Researcher: The target is a RelE/ParE family toxin of a type II toxin-antitoxin system from Nisaea: MSEIQYTTTALKQMRKLAPEIRERLRSKISEYAETGKGDVKAMQGEPVFRLRVGDYRVVFSDSPAGISILRAGHRRDIYR

The starting antibody Fv, numbered sequentially along each chain, is: VH: QVQLVQSGAELKKPGASVKLSCKASGYDFTIYRMSWVKQATGQGLEWIGEINPQIGYAYYNEKFKGRATLTADKSTSTAYMELRSLRSEDSAVYFCARVNSGRALDIWGTGTTVTVSS VL: DIQMTQSPSSLSASVGDRVTITCKASDHIYNRLAWYQQKPGQAPRLLISGASTLHTGVPSRFSGSGTGKDYTLTISSLQPEDFATYYCQQVVSNTWTFGGGTKVEIK

The two are predicted to dock like this:
Amino acid sequence: MSEIQYTTTALKQMRKLAPEIRERLRSKISEYAETGKGDVKAMQGEPVFRLRVGDYRVVFSDSPAGISILRAGHRRDIYR
Amino acid sequence: QVQLVQSGAELKKPGASVKLSCKASGYDFTIYRMSWVKQATGQGLEWIGEINPQIGYAYYNEKFKGRATLTADKSTSTAYMELRSLRSEDSAVYFCARVNSGRALDIWGTGTTVTVSS
Amino acid sequence: DIQMTQSPSSLSASVGDRVTITCKASDHIYNRLAWYQQKPGQAPRLLISGASTLHTGVPSRFSGSGTGKDYTLTISSLQPEDFATYYCQQVVSNTWTFGGGTKVEIK
Repeated sequence: MSEIQYTTTALKQMRKLAPEIRERLRSKISEYAETGKGDVKAMQGEPVFRLRVGDYRVVFSDSPAGISILRAGHRRDIYR
Repeated sequence: QVQLVQSGAELKKPGASVKLSCKASGYDFTIYRMSWVKQATGQGLEWIGEINPQIGYAYYNEKFKGRATLTADKSTSTAYMELRSLRSEDSAVYFCARVNSGRALDIWGTGTTVTVSS
Repeated sequence: DIQMTQSPSSLSASVGDRVTITCKASDHIYNRLAWYQQKPGQAPRLLISGASTLHTGVPSRFSGSGTGKDYTLTISSLQPEDFATYYCQQVVSNTWTFGGGTKVEIK
């Protein structure tokens, strides 16, 4: 299981989500960290990835140093 | 029961390439990252990089970037390391090793000896 | 890169001795450190992860400690089968690095 750290930005974004959505994202993030499974694609500027959960996205880094959750939210809002 | 079985010894000339294999059995290959580690004769251990077999993405020690390529074949549970433009200082034993959840190398392959000589 | 300076590079000790091996990191590594044992002709074997967590099947005479940049592997009562080379490894950065190794010889 890889360690998961959330940036201040990601924490704020997670707190704005409905509780049910926040729990779904947290659960999928944990599943990815433990098993590597999830709807994950590389984004431009490796080592940055996005995990898709329905209409929501989690943008994260994943490297030998660990997993850092960078952004989370609805697909319309997350790619500023 | 958990095993990493590595390919046999390689004798190469300078300038050649080598591709080493590491076949995993006894566990789910896709959920553990795989590191590669170099040990030259009489020397210590040097981390080459790691691959995440689920997503196919690899990270490299800068010293090996540009010459080493890590890949994984999920269908055969086999990790590969290719090293190009071989030099005499590439002569070493090369290990694959599984990265566990605590970020340590808990299962090691048997090692493959690569000898580079003219 | 985080450099790991391991000391001593070699030592000789008698069966029953307490052996202490140290690793100093060039930057803080937050207990993200592993210890390995390697006998001649063999692959390394994991002893300790997370600086102090004993790996399954490793004898309790092995222990790890430390914080910040300074970490220690201790063998409380050296046994004949502990003749080996020991390596530390930081696992905190994007390039994992090993210490130079400590060869333990039995008198």

Modeller: All structures and binding effects here are model predictions, so experiments might show something different.

Researcher: Does binding survive heavy-chain I55T + light-chain R32K intact?

Modeller: Yes, it is predicted to hold, so the starting design remains the baseline. In CDR-H2, Ile55 rests against target Val40 and Phe49, while the smaller threonine keeps only Phe49. In CDR-L1, lysine preserves arginine's salt bridge to target Glu3.

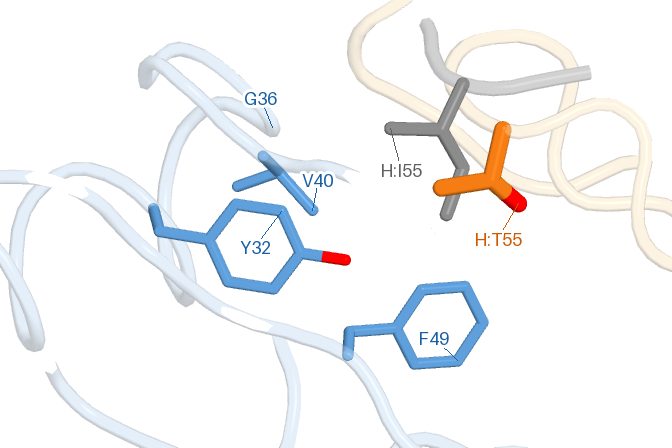
Heavy-chain I55T near target Val40 and Phe49, with the old side chain gray, the new orange and the target blue. Throughout, dashed lines are the polar contacts of just the one model drawn; the text follows the consensus of the predictions, so the two can differ.

Researcher: Is heavy-chain R103G + light-chain S93G+N94R expected to increase affinity?

Modeller: No, a large decrease is expected, with no reliable pose. In the baseline, Arg103 of CDR-H3 and Asn94 of CDR-L3 hydrogen-bond to the target's Ser63–Ala65 loop, which Ser93 grazes. Removing those side chains together may release the loop.

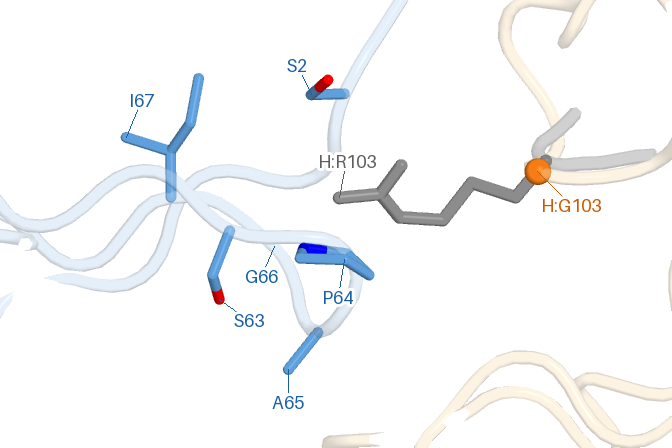
Heavy-chain R103G, overlaid on the baseline pose, near target Ser63 and Pro64.

Researcher: How would binding shift with heavy-chain R33S+I55K+Y57W?

Modeller: It would likely weaken sharply, and placement becomes uncertain. Serine cannot reproduce the salt bridge from Arg33 in CDR-H1 to target Asp62. Meanwhile, a charge and a larger ring replace the CDR-H2 residues touching target Phe49. Any of these could be responsible.

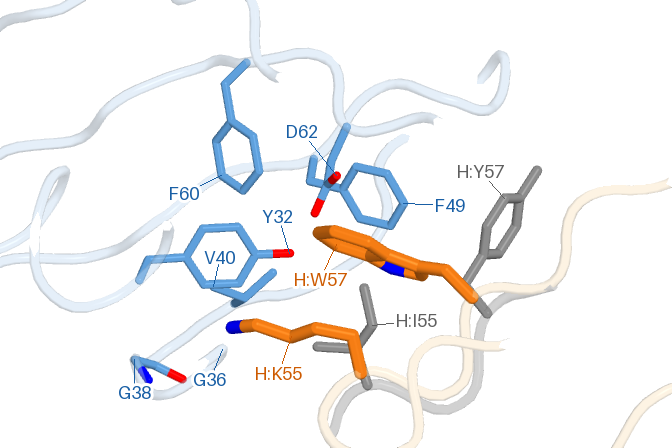
Heavy-chain Y57W+I55K, overlaid on the baseline pose, near target Val40 and Phe49.

Researcher: Should I expect heavy-chain Y57F+Y59F to leave binding intact, or change it?

Modeller: Expect it to stay intact. These CDR-H2 tyrosines give up hydrogen bonds to target Glu46 and the Asp62 backbone, respectively. Phe57 still meets target Phe49, and Phe59 still covers target Pro47 and Asp62–Pro64, suggesting the rings matter more than the hydroxyls.

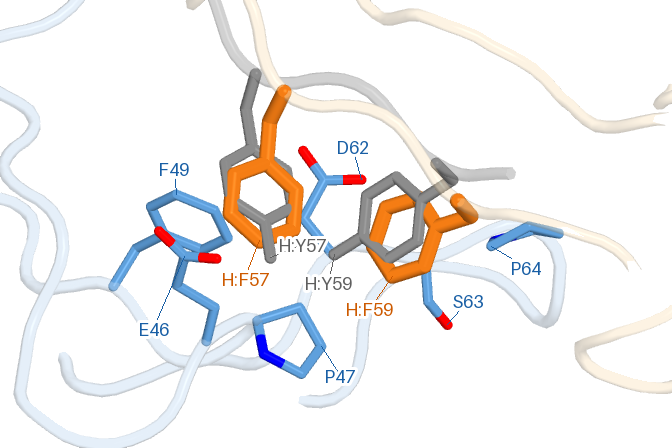
Heavy-chain Y59F+Y57F near target Glu46, Phe49 and Pro64.

Researcher: Does heavy-chain I55F+Y59K + light-chain S93Q enhance binding?

Modeller: No, predicted binding falls steeply, without a dependable pose. A flexible, charged lysine probably replaces Tyr59's flat surface against target Pro64 poorly, though the larger residues at heavy-chain 55 and light-chain 93 could also interfere.

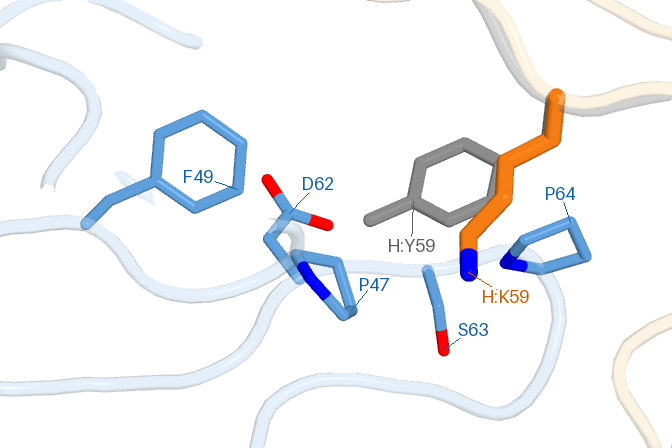
Heavy-chain Y59K, overlaid on the baseline pose, near target Pro47 and Pro64.

Researcher: Does binding survive heavy-chain R33Y+S101I + light-chain R32H?

Modeller: No, it is predicted to weaken greatly, and no pose is convincing. The replaced arginines form salt bridges to target Asp62 and Glu3, which tyrosine and a mostly neutral histidine are unlikely to sustain. Isoleucine also adds bulk where CDR-H3 brushes target Met1.

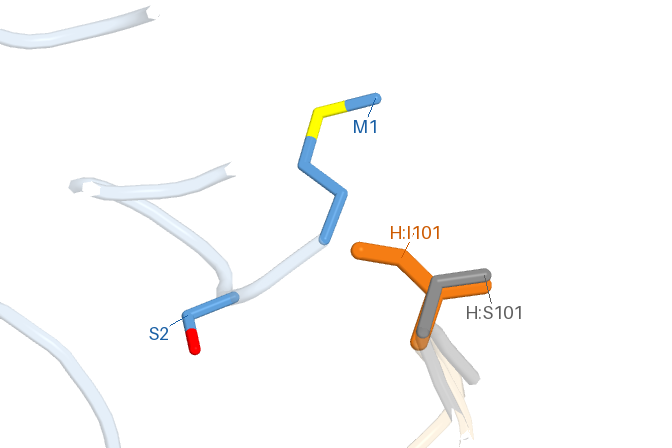
Heavy-chain S101I, overlaid on the baseline pose, near target Met1 and Ser2.

Researcher: Is heavy-chain I31L+E50F+Y59W + light-chain W96F expected to raise affinity?

Modeller: No, it is expected to stay about level. Leu31 in CDR-H1 keeps target Thr35 and adds Lys37. Heavy-chain Phe50 and Trp59 and light-chain Phe96 touch target Pro64, like their predecessors, although Phe96 loses tryptophan's backbone hydrogen bond. The proline seems to accept various aromatic neighbours.

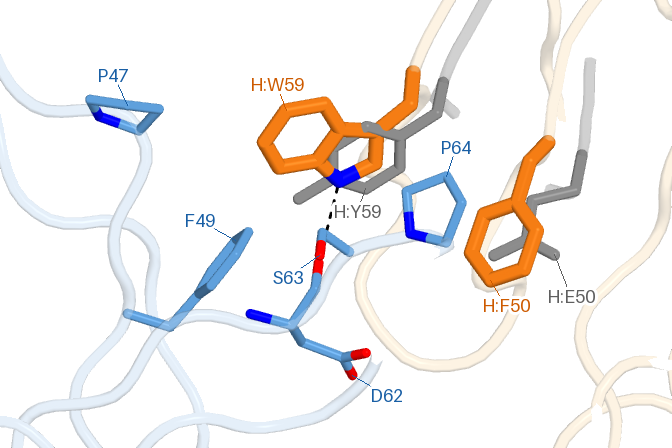
Heavy-chain Y59W+E50F near target Asp62, Ser63 and Pro64.

Researcher: How would binding respond to heavy-chain I31V+Y57F+R103S?

Modeller: It would probably not shift. Valine retains target Thr35, and phenylalanine retains target Phe49. Serine loses Arg103's hydrogen bonds to the target's Ser63 and Pro64 backbone, so these look dispensable, and their loss alone may not explain the earlier R103G mutant.

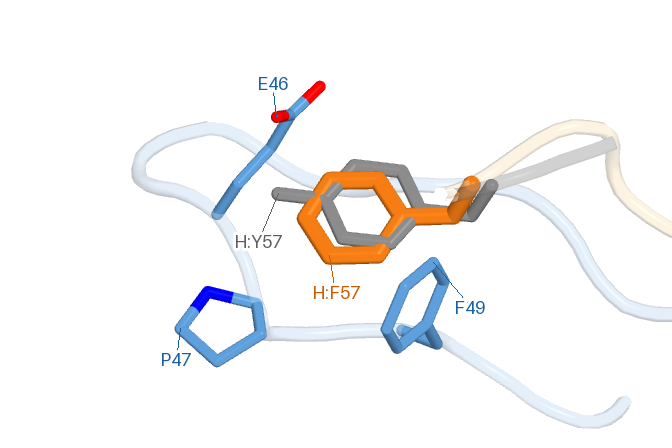
Heavy-chain Y57F near target Glu46, Pro47 and Phe49.

Researcher: Should I expect heavy-chain I31N+R33V+Q54Y+Y57H to preserve binding or alter it?

Modeller: Expect it to become much worse, with no trustworthy pose. The Arg33 bridge to target Asp62 goes again, and a more polar ring replaces Tyr57 beside target Phe49. Positions 31 and 54 line the target's Thr35–Lys37 stretch, but their effects cannot be separated from the others.

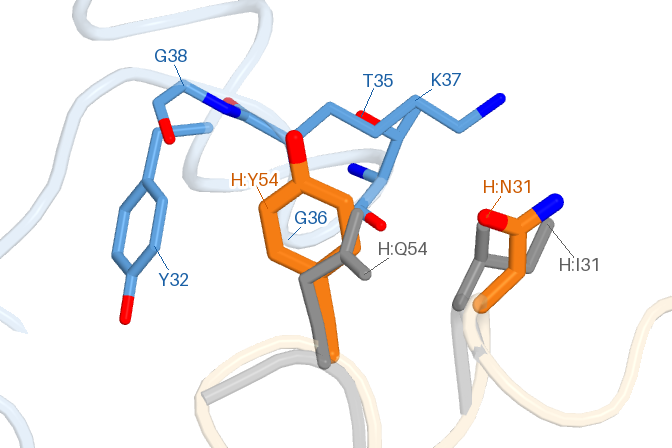
Heavy-chain I31N+Q54Y, overlaid on the baseline pose, near target Thr35, Gly36 and Lys37.

Researcher: Does heavy-chain D28L+Q54G+I55L+Y57W enhance binding?

Modeller: No, it reduces predicted binding and leaves the pose unresolved. Asp28 in CDR-H1 has no stable contact to lose. Glycine removes the side chain lying against target Gly36 and Lys37, while leucine and tryptophan may fit less well around target Phe49.

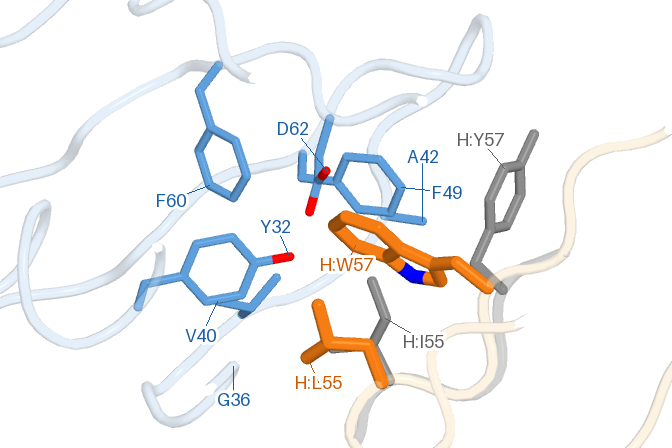
Heavy-chain Y57W+I55L, overlaid on the baseline pose, near target Val40 and Phe49.

Researcher: Does binding come through heavy-chain I31S+Q54Y+G102R + light-chain N94D intact?

Modeller: Yes, and it is predicted to improve, making this the new baseline. Ser31 adds a hydrogen bond to the target's Thr35 backbone. Tyr54 reaches beyond glutamine's contacts to bond with the target's Gly38 backbone. Such exposed backbone plausibly suits hydroxyl groups. Arg102 in CDR-H3 only grazes target Glu3, and Asp94 keeps asparagine's bonds to target Ser63 and Ala65. Light-chain Arg32 trades its Glu3 bridge for the target's Ala65 backbone.

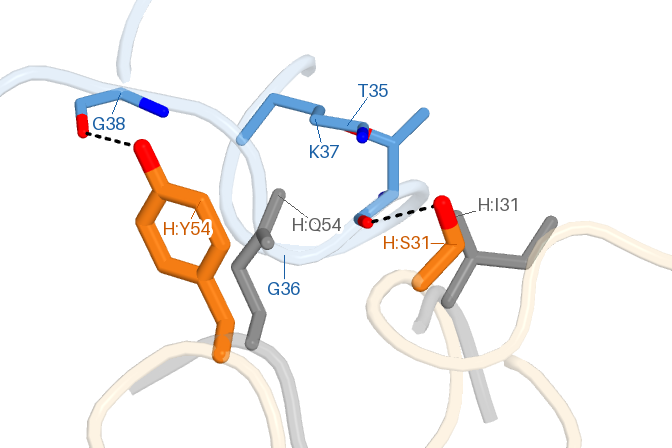
Heavy-chain Q54Y+I31S beside target Thr35 through Gly38.

Researcher: Is heavy-chain F29S+S31V+Y54Q+R102N expected to increase affinity?

Modeller: No, little difference is expected, and the baseline stays. Val31 loses the bond to target Thr35, but Gln54 bonds to the target's Gly36 backbone instead of Gly38, and Asn102 reaches the target's Met1 backbone. Position 29 stays out of contact. These exchanges may offset each other.

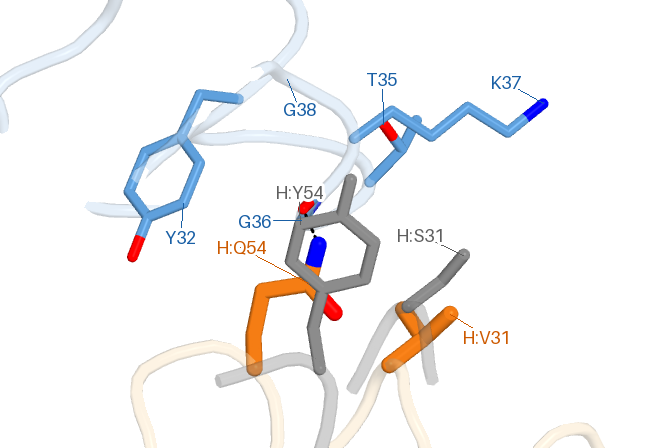
Heavy-chain Y54Q+S31V beside target Thr35 through Gly38.

Researcher: How would binding shift with heavy-chain N100Y+S101G+A104S?

Modeller: It would probably strengthen greatly, and this becomes the baseline. Direct contacts explain little: in CDR-H3, positions 100 and 104 have no lasting target contact before or after, and 101 goes from skimming target Glu3 to skimming Glu34. Elsewhere, heavy-chain Ser31 now bonds to target Lys37 and Asn52 to the target's Gly36 backbone, while Tyr54 loses its hydrogen bond. A reshaped loop may be reseating the antibody.

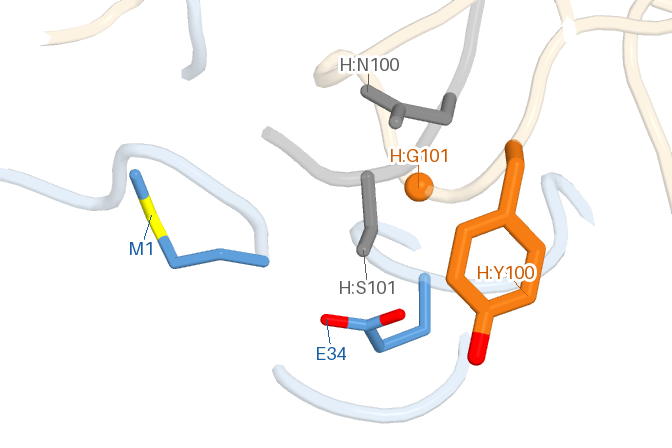
Heavy-chain S101G+N100Y near target Met1 and Glu34.

Researcher: Should I expect heavy-chain Y57W + light-chain D94E to leave binding intact?

Modeller: No, expect a change for the worse. Tryptophan keeps target Phe49 and adds Ala42, but the longer glutamate merely touches target Ser63, losing aspartate's hydrogen bond. That loss may matter, though every Trp57 mutant so far also fares worse.

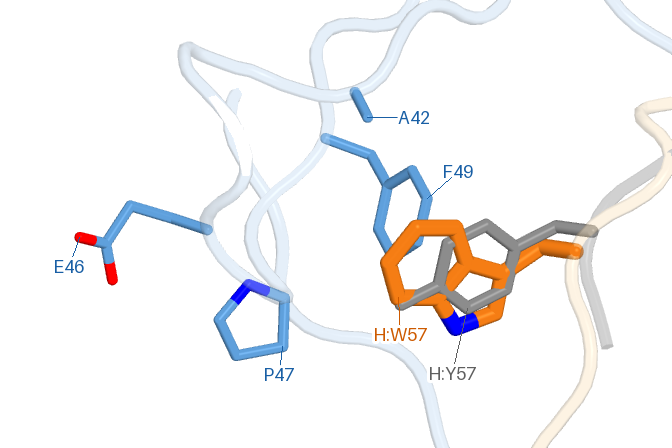
Heavy-chain Y57W near target Ala42 and Phe49.

Researcher: Does heavy-chain N52K+G101A + light-chain N31K+V92A enhance binding?

Modeller: No, predicted binding drops. Lys52 in CDR-H2 gains a salt bridge to target Asp62 but abandons asparagine's hold on target Gly36. Heavy-chain Arg103 also loses its bridge to target Glu34. Ala101 and the light-chain changes make little or no contact. The new charge pair apparently fails to offset the losses.

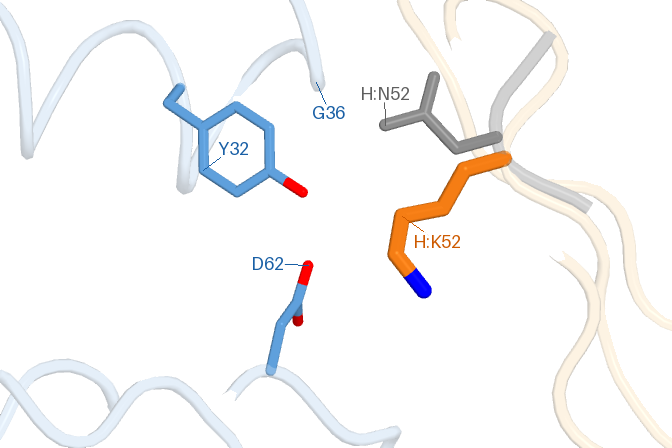
Heavy-chain N52K near target Tyr32, Gly36 and Asp62.

Researcher: Does binding survive heavy-chain D28E+Y57L + light-chain S93T?

Modeller: No, it is predicted to weaken severely. Glu28 loses the salt bridge that Asp28 makes with target Lys37 in this baseline, and Leu57 leaves target Phe49 for Pro47. Heavy-chain Ser31 and Asn52 lose their hydrogen bonds too, while Thr93, like serine, is peripheral. Side-chain length and shape seem to matter even when charge or hydrophobicity is kept.

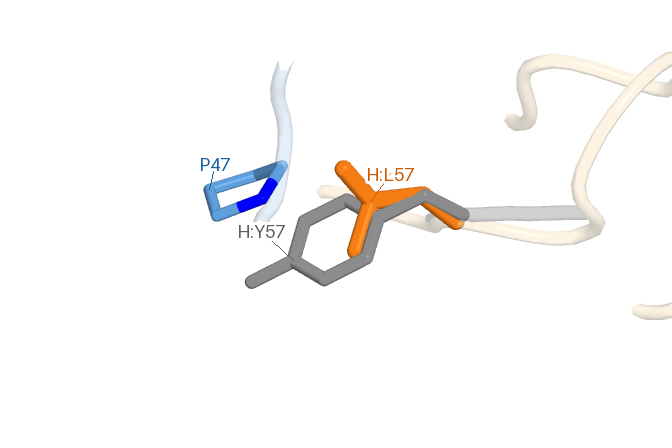
Heavy-chain Y57L near target Pro47, with the baseline binder overlaid on the new pose.

Researcher: Is heavy-chain I55N+V99I expected to increase affinity?

Modeller: Yes, an increase is expected, and both changes are kept. Asn55 only brushes target Val40, where isoleucine sits snugly, and CDR-H3 position 99 stays out of contact. However, heavy-chain Tyr57 now lies against target Lys41 and Ala42 and bonds to the Ala42 backbone. Either change could help it settle there.

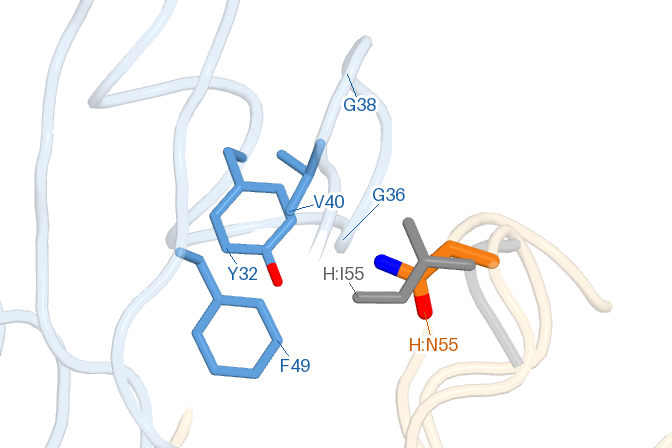
Heavy-chain I55N near target Tyr32, Gly36 and Val40.

Researcher: Which design is best overall?

Modeller: That mutant, with a confidently modelled interface and far better predicted binding than the start. It carries heavy-chain I31S+Q54Y+I55N+V99I+N100Y+S101G+G102R+A104S + light-chain N94D: VH: QVQLVQSGAELKKPGASVKLSCKASGYDFTSYRMSWVKQATGQGLEWIGEINPYNGYAYYNEKFKGRATLTADKSTSTAYMELRSLRSEDSAVYFCARIYGRRSLDIWGTGTTVTVSS VL: DIQMTQSPSSLSASVGDRVTITCKASDHIYNRLAWYQQKPGQAPRLLISGASTLHTGVPSRFSGSGTGKDYTLTISSLQPEDFATYYCQQVVSDTWTFGGGTKVEIK

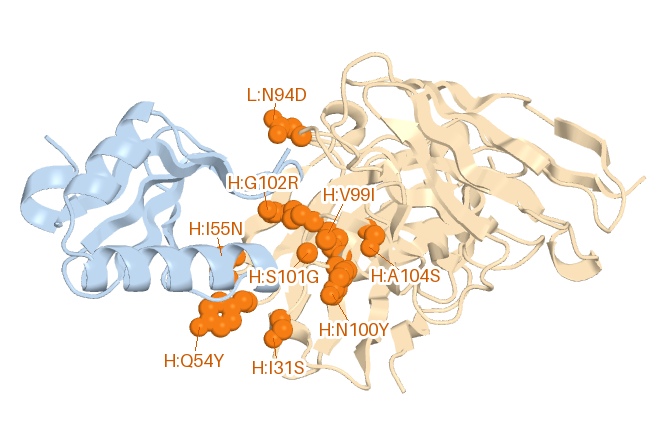
The final complex, with the target pale blue, the binder pale orange and side chains differing from the start as orange spheres.

Researcher: What does this target want from a binder?

Modeller: The predictions favor aromatics around target Pro64, here heavy-chain Trp47 and Tyr59 and light-chain Trp96, with a short hydrogen-bond acceptor at light-chain 94 for target Ser63. They favor tyrosine or phenylalanine at heavy-chain 57 against target Phe49, with a small polar neighbour at 55.

Along target Gly36–Gly38, the favored heavy-chain arrangement is Asp28 and Ser31 engaging Lys37, Asn52 bonding to the backbone and Tyr54 lying alongside. Heavy-chain arginines complement the target's acids: in the final model, Arg102 pairs with Asp62 and Arg103 with Glu3 and Glu34, while Arg33 binds the target's Tyr32 and Ala33 backbone. CDR-H3 residues outside the contact surface also appear to matter.

The predictions argue against replacing heavy-chain Arg33, putting tryptophan, histidine or leucine at 57, putting lysine at 52, 55 or 59, or lengthening heavy-chain 28 or light-chain 94. Since every mutant combines changes, each single-position preference remains an inference.